# Tuning a nanobody against an FeS cluster biogenesis domain-containing protein

Target sequence: MELLLTEEAKEKLQNQINEGEQVLLDIEDGDGPFADSLVTCQLDTSFRLIIVKKNTTKDLSLYTEKVKTPIGVIWIKKSALIYMDNPTTIAVEPTYKSLQLKGASGLLKGNLQIMHAE

Starting nanobody sequence: EVQLVESGGGLVQAGDSLRLSCTASGRTSSISKMAWFRQAPGKEREFVSVILLSYGVTDYADSVRGRFSISADSAKNTVYLQMNSLKPEDTAVYYCAVILNWGGSRVHPPSSYSHWGQGTQVTVSS

The predicted pose of the binder on its target:
Amino acid sequence: MELLLTEEAKEKLQNQINEGEQVLLDIEDGDGPFADSLVTCQLDTSFRLIIVKKNTTKDLSLYTEKVKTPIGVIWIKKSALIYMDNPTTIAVEPTYKSLQLKGASGLLKGNLQIMHAE
Amino acid sequence: EVQLVESGGGLVQAGDSLRLSCTASGRTSSISKMAWFRQAPGKEREFVSVILLSYGVTDYADSVRGRFSISADSAKNTVYLQMNSLKPEDTAVYYCAVILNWGGSRVHPPSSYSHWGQGTQVTVSS
């Protein structure tokens, strides 16, 4: 799997990552340590980035796909892979400057949110 | 060109199990995802299950989650659908379909799939 960043996306993300933190590409599918307990069978696929503190006690075993990027390693949730293109690109939307997830299939996520986990 | 042949359909009773097979032939090296769809009489073709062959990642329609299991044997270019605890509402023609070259991140719409088999009938009597 290949994950690309535009130059704008690289700059925007670098500003939000502290030394030693881990970056996860997550999908809100109701599974894992960051899942909302109220989300059960929602059909909406919702990609997000999760920035996890260096000393986290969370079980990150679902994030099995290691991808090298210009901002370091990003770990992709295994279940997200089936909903991605190869390559997938993190870009910046030109009007509102929000992050986006894109691929050959088009826009995968129009407003790619960043969650800072404790 | 890719050709898909389904097999394993039949008439079973509610609560029974059945295993479908789909074998791909031709230019199979470009296949990235294989899926099962079904179409009941008078209804639209609906998504059942999909597998990303390179990683073994799967997804299921809510109506079959926990009862059906998709798997692949990449050496045989074959995908399987194990159907357990069958119900009369599972009665349909089951179709195998493929996505080529990892393109098609939207795996639920039938329009994402480039090649289809001719289908195999599954009938579940009460």
């Amino acid at each position: 799997m290949e994950l690309l960043l535009t130059e704008e996306a690289k700059e925007k993300l670098q500003n939000q990552i502290n030394e030693g933190e881990q970056v996860l590409l997550d999908i809100e599918d109701g599974d894992g340590p960051f899942a909302d307990s109220l989300v059960t069978c929602q059909l909406d696929t919702s990609f997000r980035l999760i920035i996890v503190k260096k000393n986290t006690t969370k079980d990150l075993s679902l994030y099995t796909e290691k991808v090298k990027t210009p901002i370091g390693v990003i770990w992709i949730k295994k279940s997200a892979l089936i909903y991605m293109d190869n390559p997938t690109t993190i870009a910046v939307e030109p009007t509102y400057k929000s992050l986006q997830l894109k691929g050959a299939s088009g826009l995968l996520k129009g407003n790619l949110q960043i969650m800072h986990a404790e | 060109e890719v050709q898909l042949v389904e097999s394993g359909g039949g008439l079973v009773q509610a609560g029974d199990s059945l295993r479908l097979s789909c074998t791909a032939s031709g230019r199979t090296s470009s296949i990235s995802k294989m899926a099962w769809f079904r179409q009941a009489p008078g209804k639209e073709r609906e998504f059942v299950s999909v597998i990303l062959l390179s990683y073994g990642v799967t997804d299921y329609a809510d109506s079959v989650r926990g009862r059906f299991s998709i798997s692949a044997d990449s050496a045989k270019n074959t995908v399987y659908l194990q159907m357990n605890s069958l119900k009369p509402e599972d009665t349909a023609v089951y179709y195998c379909a493929v996505i080529l070259n990892w393109g098609g991140s939207r795996v639920h719409p039938p329009s994402s799939y480039s090649h289809w088999g001719q289908g195999t009938q599954v009938t579940v009597s009460s």

The site on this FeS cluster biogenesis domain-containing protein comprised helical residues K78, S79 and L81 to Y83, the M84 to N86 loop, A104 to L108, M1 and E65. The binder's CDR1 and CDR2 met the helix, while CDR3 lay along the loops. Numbering is sequential along each chain, not an antibody scheme.

All structures and binding outcomes here were computed, not measured. Each mutant was compared with the reference, the best design up to that point.

## 1. G103Y, G104D and S105N

Binder G103 grazed the target, G104 hydrogen-bonded to target S105, and binder S105 contacted target Y83 to D85 and S105. Following these changes, the complex showed impaired predicted binding. N105 reached target L108, but D104 lost the backbone bond, and its negative charge may have been unwelcome near target D85.

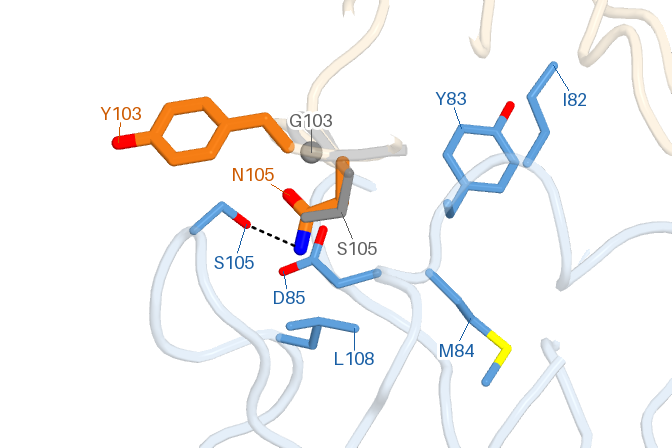
S105N and G103Y near target Y83, D85 and L108, with old side chains gray, new ones orange and target residues blue. In every panel, a dashed line is a polar contact in that particular model; some don't hold up in repeat predictions, and the text doesn't count them.

## 2. L52G, D59E and W102F

Binder L52 rested against target L81 and I82, D59 hydrogen-bonded to Y83, and W102 contacted M1 and M84 to N86. Engineered into the reference, the changes greatly loosened modelled binding. No reliable pose emerged. Glycine probably stripped hydrophobic cover from the helix, though no change was isolated.

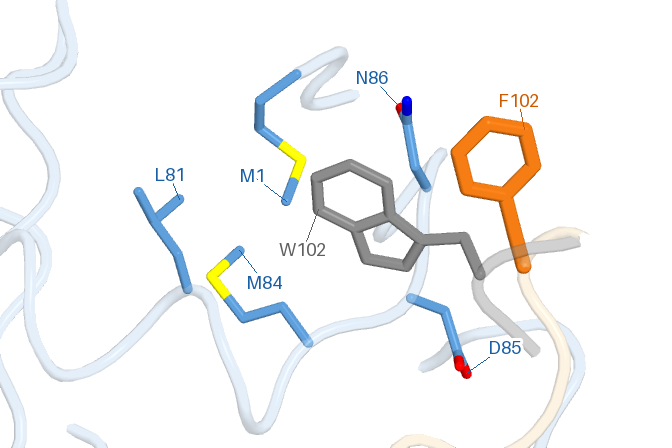
W102F laid onto the reference pose, near target M1, D85 and N86.

## 3. V50K and G104A

Binder V50 touched target I82, and G104 bonded through its backbone to target S105. For predicted binding, this pair was strongly detrimental. The complex could not be placed with confidence, perhaps because charged lysine suited isoleucine poorly.

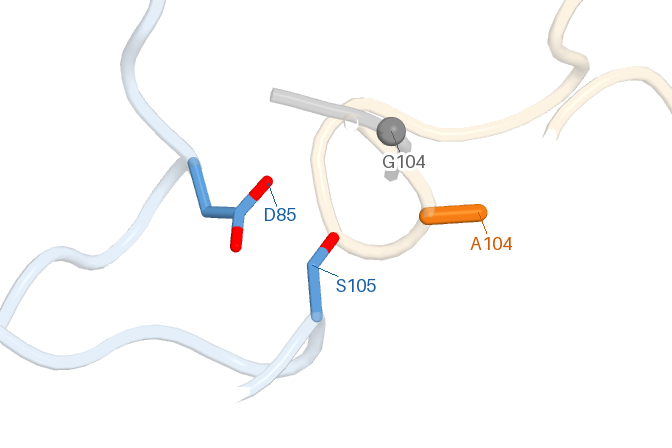
G104A beside target D85 and S105.

## 4. V50L and Y55F

Binder V50 met target I82, while Y55 lay against E65 and L81 and hydrogen-bonded to E65 and the M1 backbone. These changes were expected to lower affinity sharply. The binding mode became uncertain. Both looked conservative, but phenylalanine lacks tyrosine's hydrogen-bonding hydroxyl, and leucine may have crowded I82.

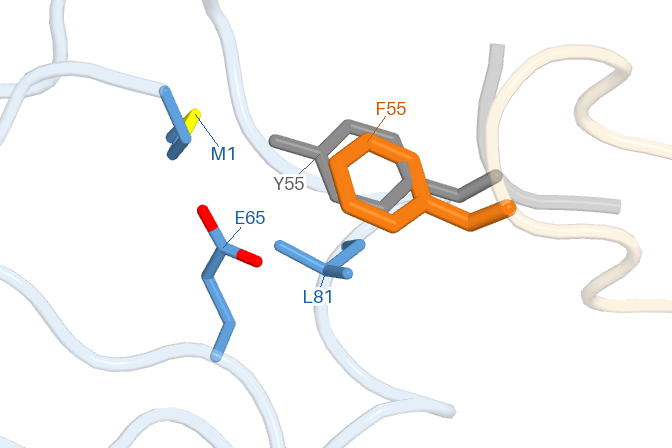
Y55F beside target M1, E65 and L81.

## 5. G103R and S111E

Binder G103 only brushed target D85 and S105, and S111 had no lasting contact. This mutant had higher predicted affinity and became the reference. R103 lay against target A104 and formed a backbone hydrogen bond with target S105. W102 gained a backbone bond to N86, although binder S105 left Y83. Since E111 stayed off the target, arginine was the likelier contributor.

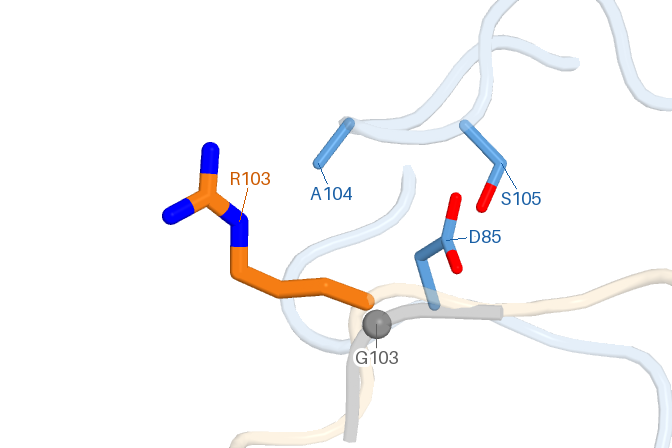
G103R near target D85, A104 and S105.

## 6. H108R, P109L and S114A

None of these binder residues touched the target consistently. Following the changes, modelled binding improved, and all were carried forward. The new residues made no steady contacts either, but binder R106 gained a hydrogen bond to the target L107 backbone, while R103 lost its bond to target S105. Replacing proline may have let CDR3 settle differently.

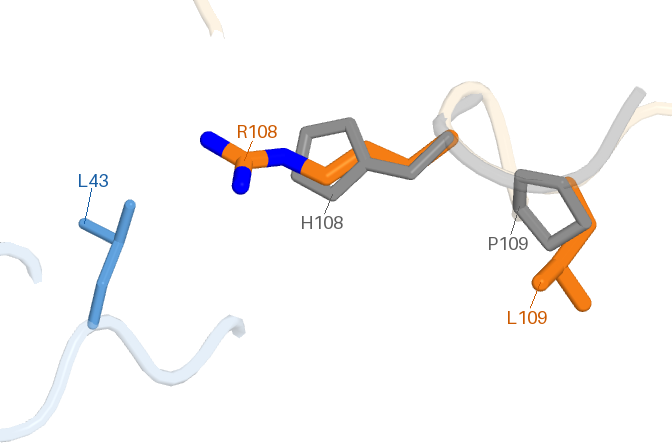
H108R and P109L with target L43.

## 7. L52Y, Y55I and R108W

Binder L52 covered target L81 and I82, Y55 bridged M1, E65 and L81, and R108 lacked a regular partner. Introduced into the reference, the changes severely weakened predicted binding. No dependable complex resulted. Isoleucine could not supply Y55's side-chain hydrogen bonds, and tyrosine may have fitted poorly at 52.

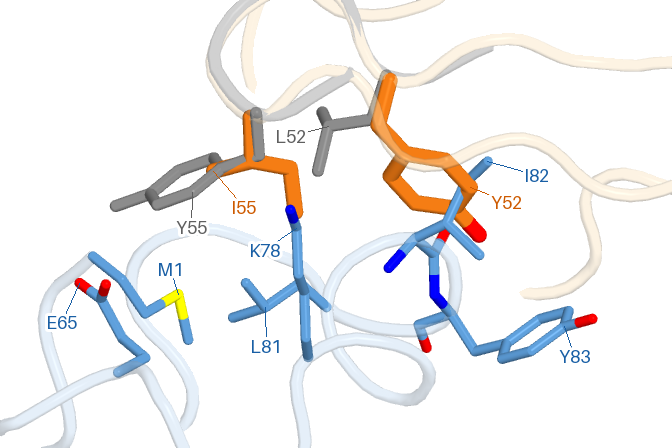
Y55I and L52Y laid onto the reference pose, near target M1, E65, L81 and I82.

## 8. V50S and D59N

Binder V50 sat against target I82, and D59 both leaned on and hydrogen-bonded to Y83. For computed binding, the pair was highly detrimental. The pose was unresolved. Serine offered less hydrophobic surface, and neutral asparagine was probably a weaker acceptor for the tyrosine hydroxyl.

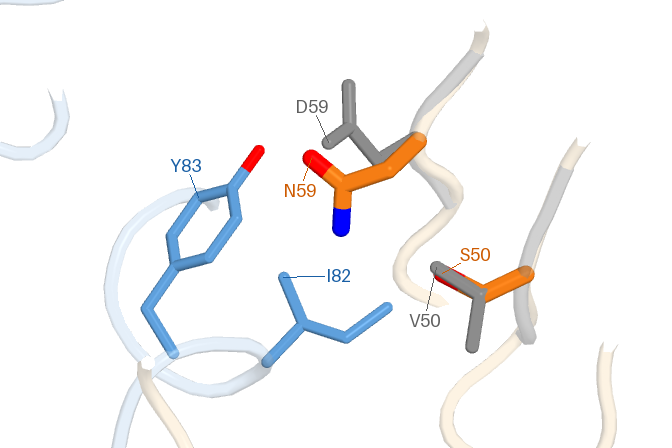
D59N and V50S laid onto the reference pose, beside target I82 and Y83.

## 9. I51Y and V107I

Binder I51 skimmed target I82, while V107 rested on I82 and Y83. These changes were expected to lower affinity. The new residues kept the same partners, but D59 stopped packing against Y83, and binder S105 against target L108. The added bulk may have displaced neighbours.

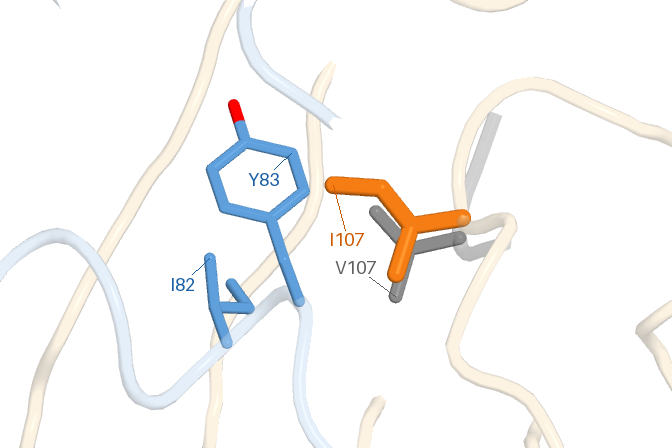
V107I beside target I82 and Y83.

## 10. L52K and V107I

Binder L52 contacted target L81 and I82, and V107 contacted I82 and Y83. This mutant's predicted affinity was far lower. It had no trustworthy pose. Since V107I had allowed one in mutant 9, lysine's charge against the hydrophobic helix face was the stronger suspect.

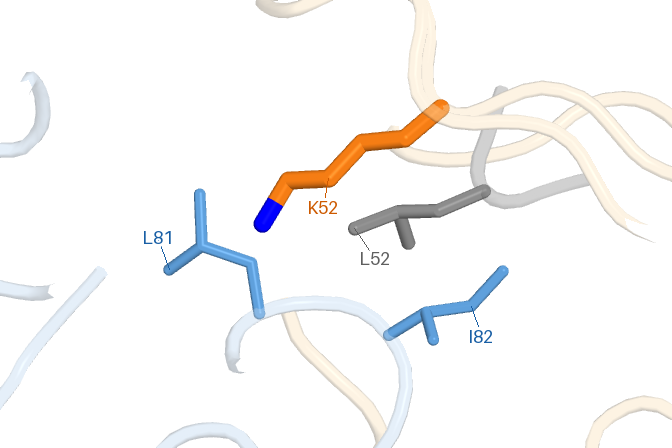
L52K beside target L81 and I82.

## 11. V50Y, W102H and S105Q

Binder V50 touched target I82, W102 spanned M1, D85 and N86, and binder S105 contacted target M84, D85, S105 and L108. Following these changes, modelled binding was badly impaired. No convincing arrangement was found. Tyrosine may have been too large at 50, though the other changes could have contributed.

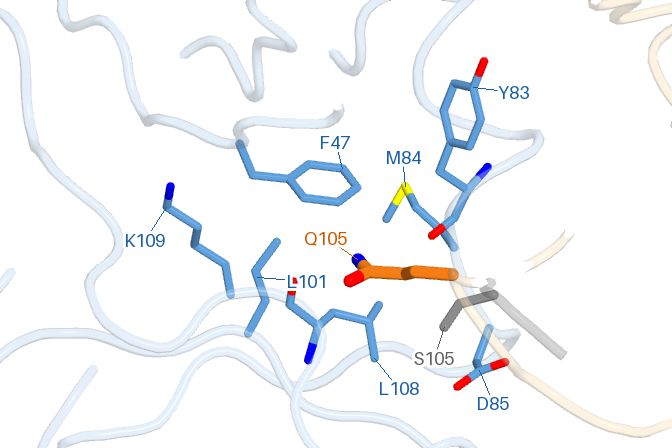
S105Q laid onto the reference pose, near target Y83, M84, D85 and L108.

## 12. N101H and G104N

Binder N101 grazed target N86, and the G104 backbone bonded to target D85 and S105. Engineered into the reference, the pair roughly preserved predicted binding and was not kept. H101 had no steady contact, and N104 retained only the D85 bond. Gains, such as W102 reaching L81, apparently offset losses, such as V107 leaving I82.

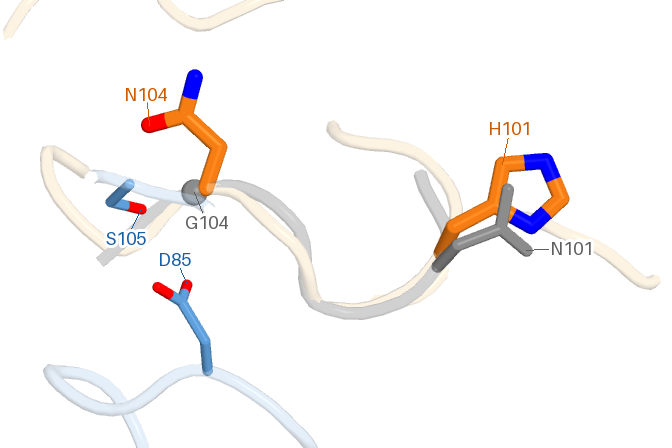
G104N and N101H near target D85 and S105.

## 13. W102F and S105Y

Binder W102 lay on target M1, D85 and N86, while binder S105 touched M84 and L108 and hydrogen-bonded to target D85 and S105. For predicted binding, the pair was beneficial, and it entered the reference. F102 kept tryptophan's contacts and added M84. Y105 gave up M84 and D85 but stretched along target S105 to L108, and binder R108 gained a hydrogen bond to Y83. This broader coverage plausibly outweighed small losses at K33, V57 and D59. It also suggested that W102F alone had not undone mutant 2.

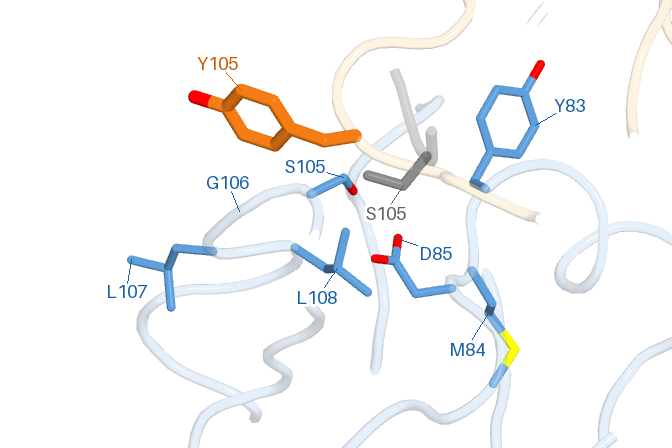
S105Y near target Y83 to D85 and S105 to L108.

## 14. R103N and R108S

Binder R103 hydrogen-bonded to the target A104 backbone and touched target S105, while R108 bonded to Y83. These changes were expected to lower affinity greatly. Both shorter residues made only glancing contact, and F102 lost M1, M84 and its N86 backbone bond. Despite new Y105 contacts, the loop seemed to need the reach of one or both arginines.

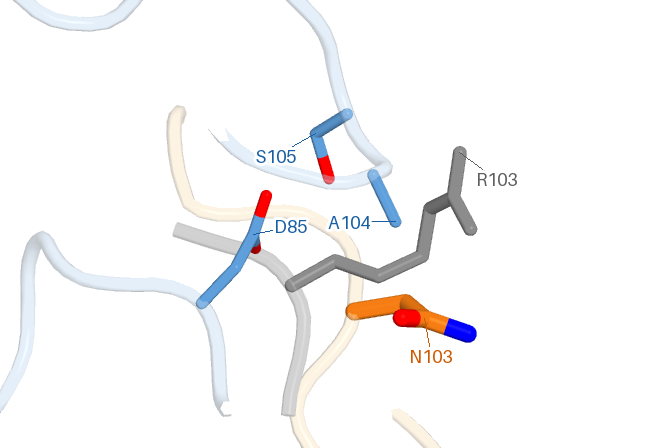
R103N near target D85, A104 and S105.

## 15. V50H and R103N

Binder V50 rested on target I82, and R103 engaged target A104 and S105. This mutant had much lower predicted affinity. Its position on the target was undefined. R103N had permitted a pose in mutant 14, so bulky, polar histidine at 50 probably added to the damage.

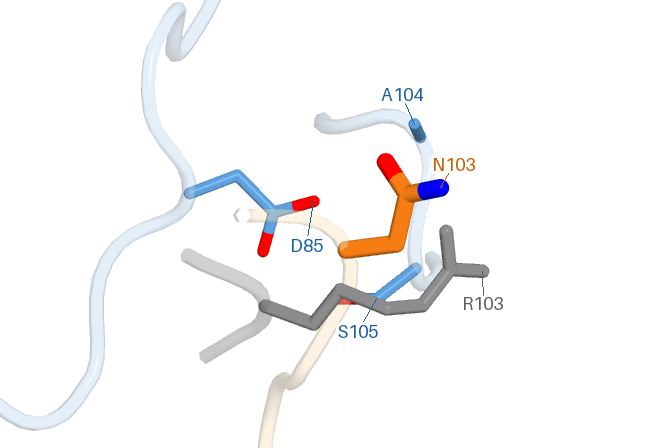
R103N laid onto the reference pose, near target D85, A104 and S105.

## The best design

Mutant 13 was best overall, with far better predicted binding than the start and a confidently modelled interface. It carried W102F, G103R, S105Y, H108R, P109L, S111E and S114A.

Final sequence: EVQLVESGGGLVQAGDSLRLSCTASGRTSSISKMAWFRQAPGKEREFVSVILLSYGVTDYADSVRGRFSISADSAKNTVYLQMNSLKPEDTAVYYCAVILNFRGYRVRLPESYAHWGQGTQVTVSS

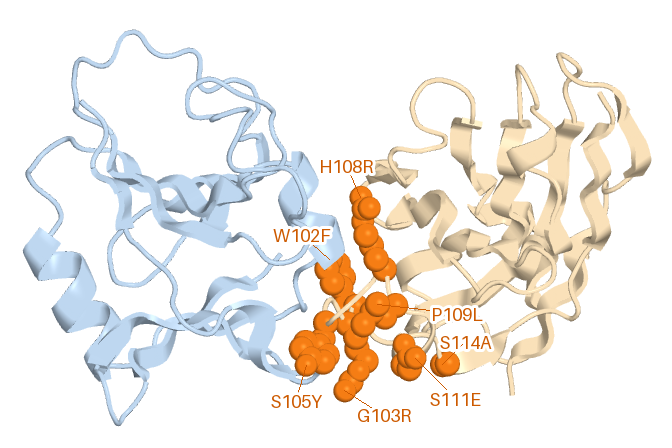
The final complex, with the target pale blue, the binder pale orange and changed side chains as orange spheres.

## What this target wants

At the helix, the predictions favored the original binder residues: aliphatic V50, L52 and V57 around target I82, V107 against Y83, and hydrogen bonds from K33 to the I82 backbone, Y55 to M1 and E65, and D59 to Y83. Every mutant altering 50, 52, 55 or 59 lost a reliable pose, although each carried other changes too.

In CDR3, they favored aromatic rings at binder 102, over target M1 and M84 to N86, and at binder 105, along target S105 to L108. Long arginines suited 103 and 108, reaching target A104 and Y83. Glycine at 104 held backbone bonds to target D85 and S105, though asparagine appeared tolerable.

The predictions argued against adding charge or bulk beside target I82, shrinking its hydrophobic partners, removing Y55's hydroxyl, or shortening those arginines.